Q: The target is a sigma factor from Actinomycetes, or possibly one domain of it: MSAPVDEGQLRAVVPTVIGVLGRRGADFAAAEDAVQDALLEALRVWPENPPRDPRSWLTTVAWRKFLDATRAESSRR

The starting minibinder is: NSISSIVKPLLKIAIKLLIRQLTAVLNSADENAKKGKKSKKSSKIIAKILKKLKRYIFEIIEIVDKKLQ

Co-folded model of the target and the binder:
Amino acid sequence: MSAPVDEGQLRAVVPTVIGVLGRRGADFAAAEDAVQDALLEALRVWPENPPRDPRSWLTTVAWRKFLDATRAESSRR
Amino acid sequence: NSISSIVKPLLKIAIKLLIRQLTAVLNSADENAKKGKKSKKSSKIIAKILKKLKRYIFEIIEIVDKKLQ
């Protein structure tokens, strides 16, 4: 039986994902920004295609958003 | 209904995080104003938050459009 996504579970995931990004070198503000962007993507994707593991999905997407933001800053030199 | 049970908690958490980011930036701007400082960094952060708010509004409109169709 797969568990549905609920608010309590999601609420715990956000600080966990921020922590993972921080351990990978993102400062807190950049990690928060990346998680914010990942949540925006979840709003688009999850209603039609809910993930099996919301924490893993958010971590993967947030890390990509962080990397994309970092590349965009470099390109603007 | 599955859209409501997924969208509602995501939106609540996303908006709470956005509010926390805005509060932090406003507190920092307040502290700088008390010291007579102006910071270019605060303006850039506020602009970023406004761009994110715009994206949230756009996503909400798309969700409403889907429900009406």

What is the site like?

A: It is mostly helical. Target L10, L39, L40, A42, L43, W46 and P47 offer nonpolar surface, while E7, E32, D33 and D37 supply negative charge. Two binder helices face it. Every structure here is a computed model, and every effect on binding is predicted from those models, not measured.

Q: Should I13V with Y56K be avoided in the binder?

A: No, predicted binding improves, making this mutant the current lead. In the first helix, V13 trades contact with target E7 for L39. In the second, K56 gives up tyrosine's hydrogen bonds to target Q36 and forms salt bridges with D33 and D37. Binder I60 and I63 also gain packing. Either mutation could be responsible.

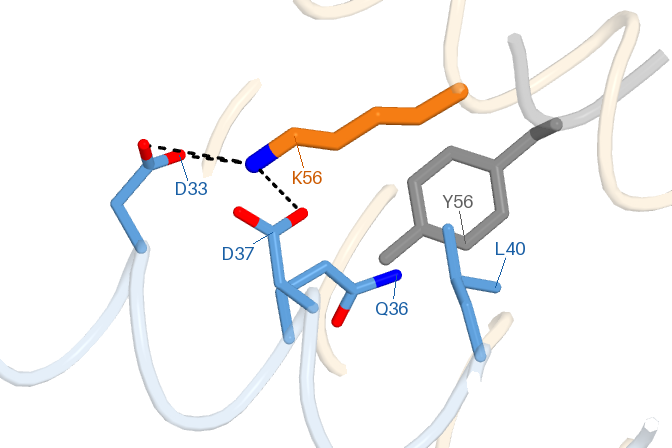
Y56K near target D33, Q36, D37 and L40, with the old side chain gray, the new one orange and target residues blue. Throughout, dashed lines are the polar contacts of just the one model drawn; some don't hold up in repeat predictions, and the text doesn't count them.

Q: What is your verdict on L53Y with K67H: help, hindrance or neither?

A: Neither, by prediction, so the current lead stays. Y53 adds a hydrogen bond to target D33, and H67 rests against target P47 as lysine does, while binder L18 loses touch with target Q36.

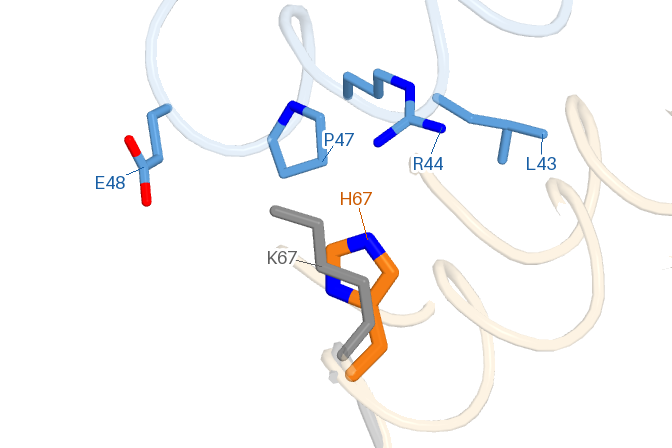
K67H beside target L43, R44, P47 and E48.

Q: Tell me what L18Q with R20P does to affinity.

A: It sharply lowers predicted affinity, and the binder cannot be placed reliably. In the current lead, L18 touches target Q36, while R20 meets target F28 and pairs with E32. Proline lacks the backbone NH a helix needs, so it may disrupt the first helix.

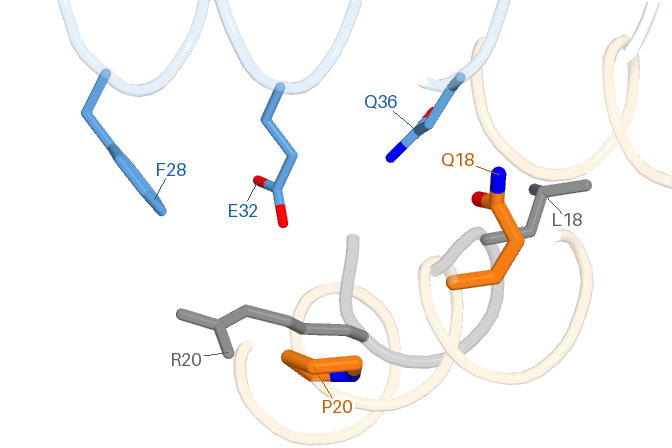
L18Q and R20P with target F28, E32 and Q36.

Q: Evaluate L10V with V13E: better binder, worse or equivalent?

A: Much worse, computationally, with no trustworthy bound arrangement. Binder L10 normally nestles among target L10, A42, L43 and W46, and V13 meets target L10, R11 and L39. Valine may fit leucine's place poorly, and glutamate brings charge to largely nonpolar surroundings.

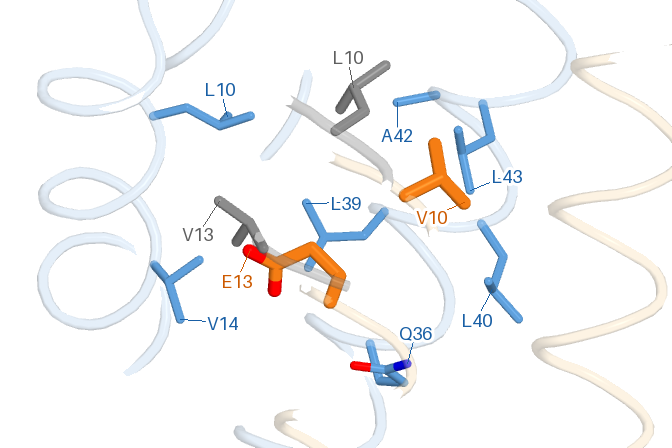
L10V and V13E overlaid on the earlier pose, near target L10, L39, A42 and L43.

Q: I'm thinking about K12R with E62Q. Worth it?

A: Not for binding; little change is expected. Arginine preserves lysine's salt bridge to target E7, and position 62 makes no lasting target contact either way.

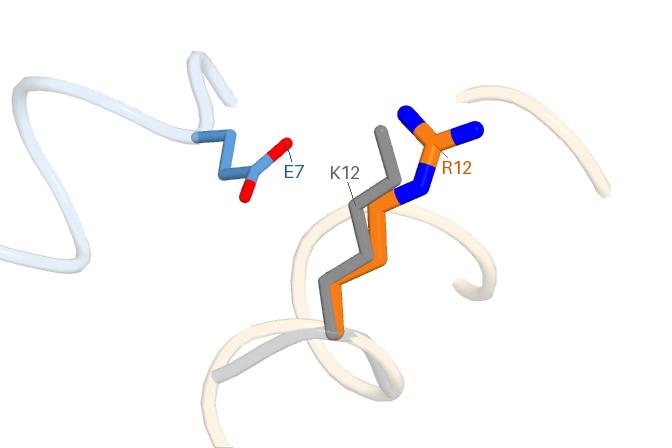
K12R beside target E7.

Q: How would I3M with I63N change the interaction?

A: It is predicted to weaken it. Position 3 only grazes target P47 either way, but N63 loses isoleucine's packing against target L43 and R44. That loss seems the likelier cause, despite a new hydrogen bond from binder K67 to the target L43 backbone.

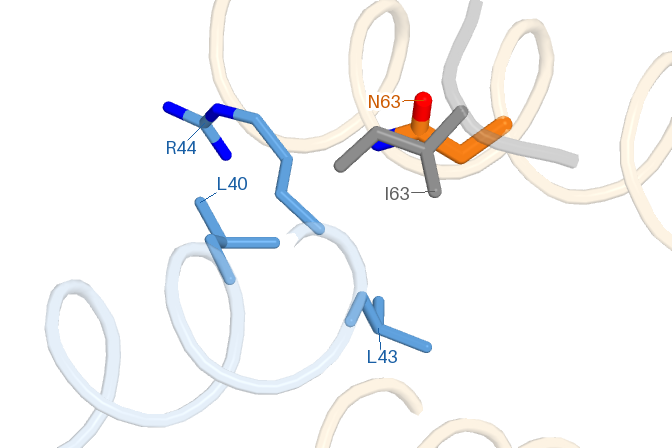
I63N near target L40, L43 and R44.

Q: Should L10W with K52M be avoided?

A: Yes, predicted binding drops steeply, and the binder's placement becomes uncertain. Tryptophan may be too large for leucine's niche, while methionine cannot keep lysine's salt bridge to target D33.

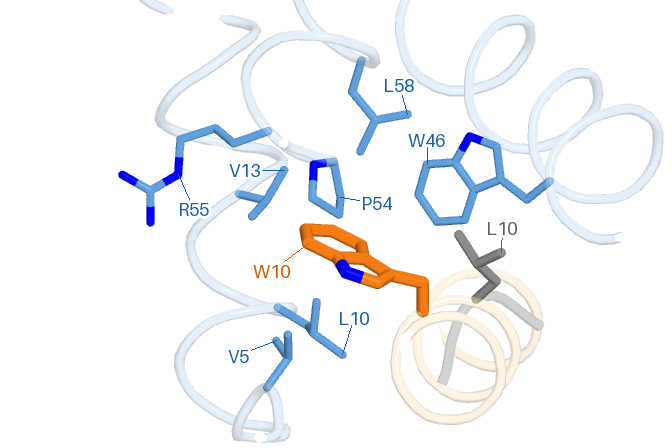
L10W with target V5, L10, V13 and W46.

Q: Is L10W with L17N a help, a hindrance or neither?

A: A major hindrance in the modelling, again without a dependable pose. Besides the possible crowding at position 10, short, polar asparagine replaces a leucine that lies against target E32, V35 and Q36.

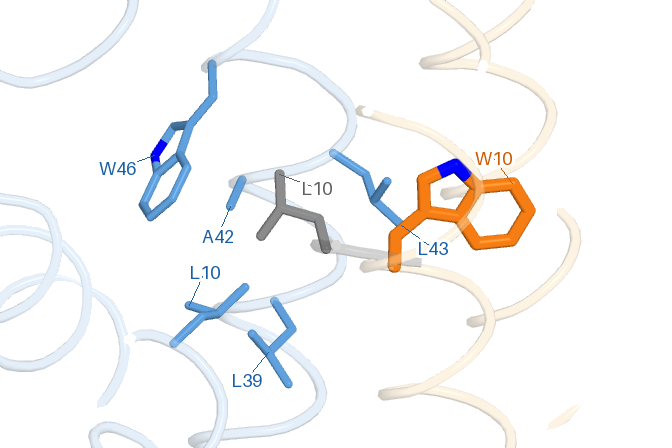
L10W overlaid on the earlier pose, among target L10, L39, A42, L43 and W46.

Q: What does S5I with K56D do to affinity?

A: It leaves predicted affinity about unchanged. I5 gains contact with target P4. D56 still touches target L40 but puts negative charge near D33 and D37. Binder K52 picks up a bridge to target D37, perhaps compensating, so K56's bridges appear dispensable here.

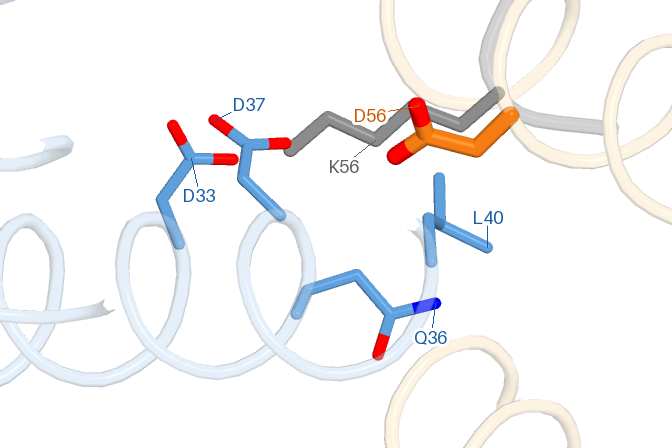
K56D near target D33, Q36, D37 and L40.

Q: Evaluate I6M with K52Y: better, worse or equivalent?

A: A far worse binder, by prediction. M6 keeps contact with target W46 and P47 and adds P50. Y52 hydrogen-bonds to target D37, but both it and binder K56 now lack salt bridges to target D33. Leaving that acid unpaired may outweigh the added packing.

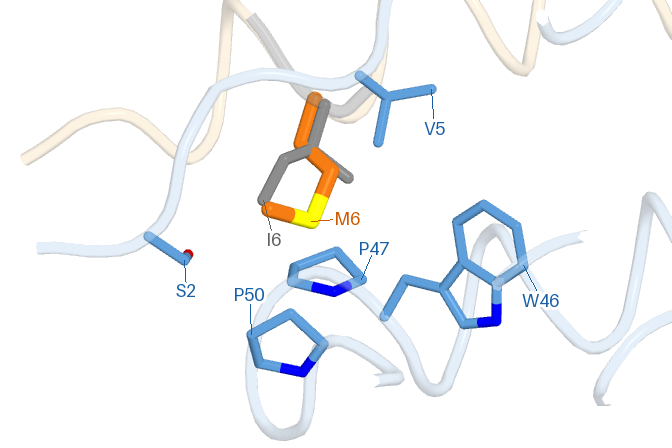
I6M beside target V5, W46, P47 and P50.

Q: Is L18I with A24R worth making?

A: Probably, yes. A gain in binding is predicted, and this mutant becomes the current lead. I18 keeps contact with target Q36. Where alanine has no stable contact, R24 reaches target F28 and pairs with E32, plausibly helping by extending the interface. Binder Q21 and K56 also gain hydrogen bonds to target Q36, while binder A14 loses one.

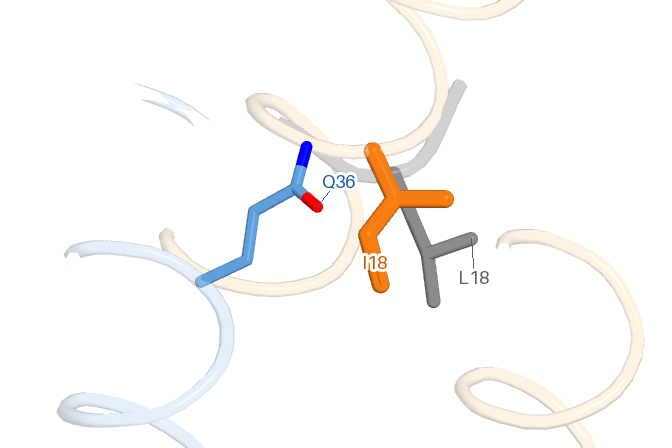
L18I beside target Q36.

Q: How would K52H with E59W change the interaction?

A: It would greatly weaken it, the models suggest. Mostly uncharged histidine turns the salt bridge with target D33 into a hydrogen bond. W59 still touches target L40 but loses glutamate's pairing with R44. Either lost charge pair could matter.

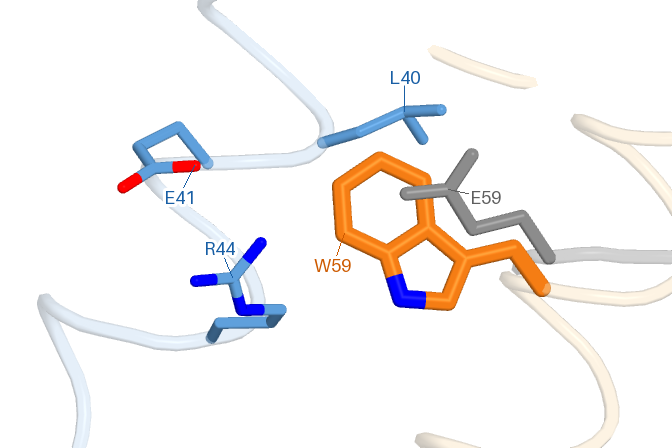
E59W near target L40, E41 and R44.

Q: Should K8L with Q21A be avoided?

A: No, the pair boosts predicted binding and joins the current lead. Position 8 has no persistent target contact before or after. A21 only brushes target E32 and Q36, giving up glutamine's packing and hydrogen bond. These contacts don't explain the gain.

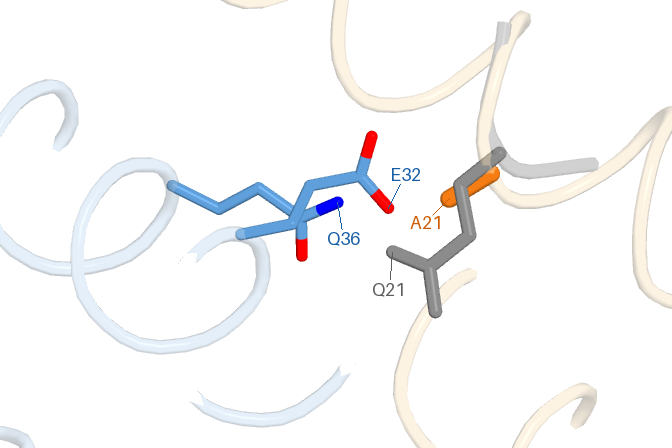
Q21A near target E32 and Q36.

Q: Your verdict on K52R with I60M: help or hindrance?

A: Neither, really, in the predictions. R52 keeps the bridge to target D33 and adds one to D37, while M60 covers target L40 and L43 just as isoleucine does. Both preserve the existing chemistry, and neither is carried forward.

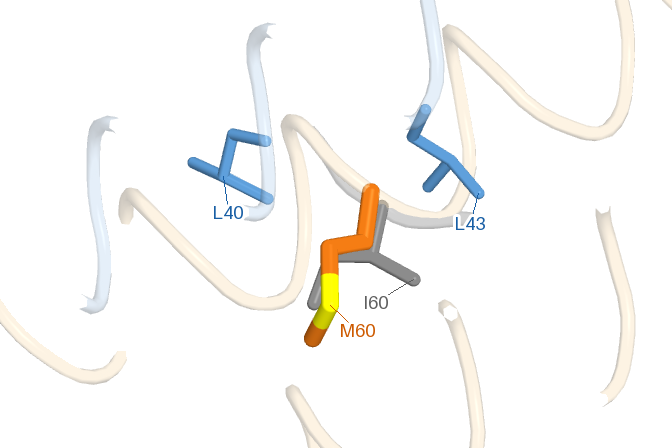
I60M beside target L40 and L43.

Q: Tell me what L17I with K52R does to affinity.

A: Computed affinity stays much the same. I17 retains target E32 and Q36 but loses V14 and V35, while R52 again bridges target D33 and D37. The effects may be small or may cancel.

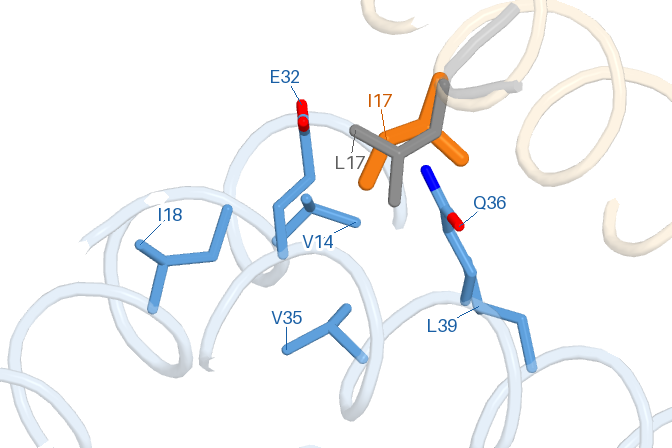
L17I among target V14, E32, V35 and Q36.

Q: Evaluate L10F with K56R: better, worse or equivalent?

A: Far worse in prediction, with no convincing placement. Arginine keeps the charge that K56 presents to target D33 and D37, so suspicion falls on phenylalanine, whose rigid ring may not fit between target L10, A42, L43 and W46.

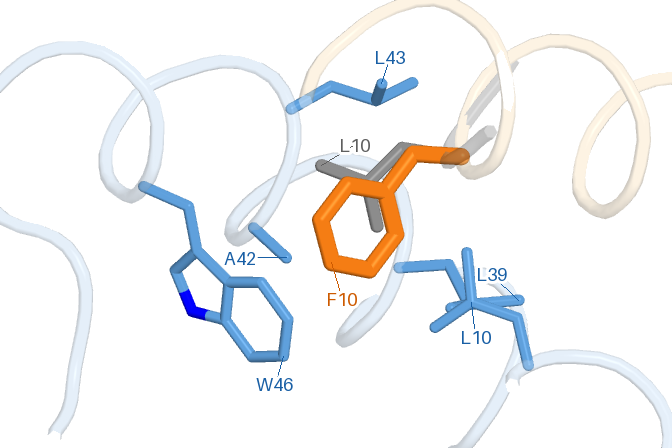
L10F among target L10, L39, A42, L43 and W46.

Q: I'm considering L11A with K12R. Worth it?

A: Probably, yes. Stronger binding is expected, and both enter the current lead. Position 11 merely skims target L43 before and after, and R12 maintains the bridge to target E7. K12R's earlier pairing is neutral, which hints at L11A, but the backgrounds differ and the contacts offer no clear reason.

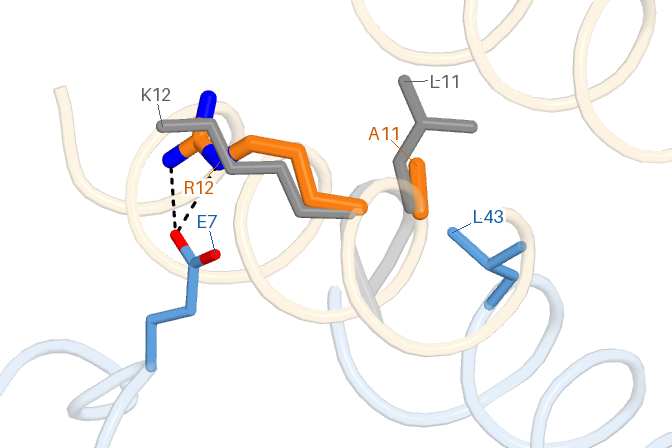
K12R and L11A with target E7 and L43.

Q: How would L10R with A11S change the interaction?

A: It would severely weaken the modelled interaction. The binder sits differently, with R10 away from leucine's nonpolar niche and just grazing target Q36, and S11 faintly touching target E32 and Q36. The cost of burying a charge could explain the shift.

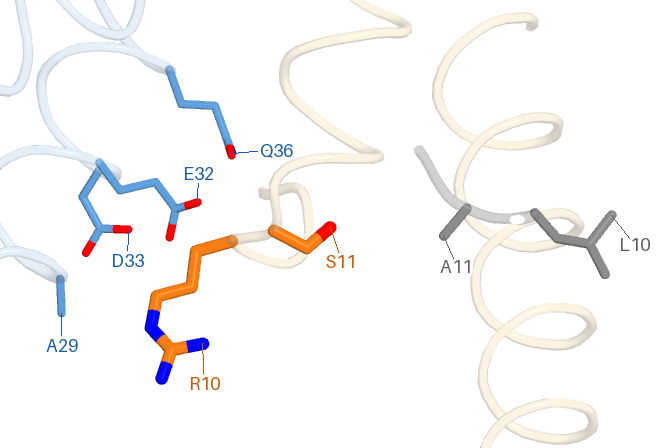
L10R and A11S near target A29, E32, D33 and Q36, with the old binder overlaid on the new pose.

Q: Should N1S with K52R be avoided?

A: Not necessarily; it is predicted to be neutral, so the current lead stands. Position 1, in the terminal loop, has no regular target partner either way. R52 adds target D37 to its pairing with D33, again without evident benefit.

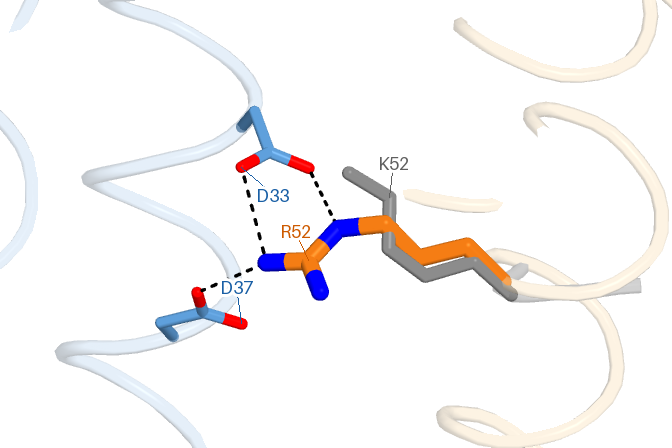
K52R beside target D33 and D37.

Q: Which design comes out best overall?

A: The current lead, carrying K8L, L11A, K12R, I13V, L18I, Q21A, A24R and Y56K: NSISSIVLPLARVAIKLIIRALTRVLNSADENAKKGKKSKKSSKIIAKILKKLKRKIFEIIEIVDKKLQ

It is predicted to bind far better than the starting design, and its interface is modelled with confidence.

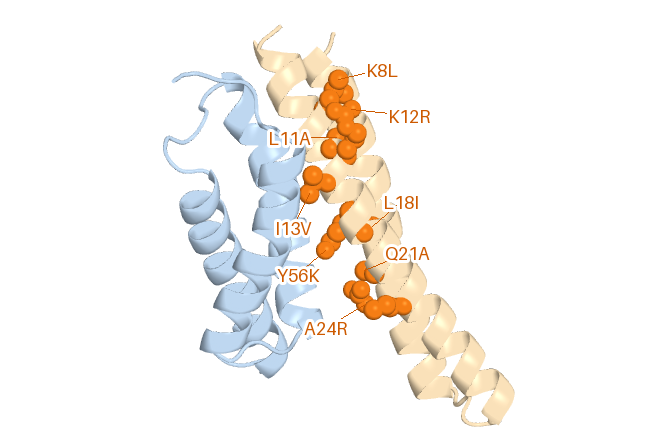
The final complex, with the target pale blue, the binder pale orange and side chains that differ from the start as orange spheres.

Q: What does this target want from a binder?

A: The predictions favor a well-fitted nonpolar core flanked by charge pairs, though paired mutations leave individual roles inferred. Leucine at binder position 10 looks central, against target L10, A42, L43 and W46. Binder I6, V13, L17, I60 and I63 extend the packing, with methionine tolerated at 60 and isoleucine at 17.

Around that core, they favor positive side chains at binder 12 for target E7, at 24 for target E32, and at 52 for target D33, plus glutamate at 59 for target R44. Binder K56 suits the acidic patch, though its charge seems negotiable, and alanine suffices at 11 and 21.

They argue against smaller, aromatic or charged replacements for binder L10, proline within the first helix, acid at 13, asparagine at 17 or 63, and loss of the positive charge at 52. An extra hydrogen bond or salt bridge alone does not ensure better predicted binding.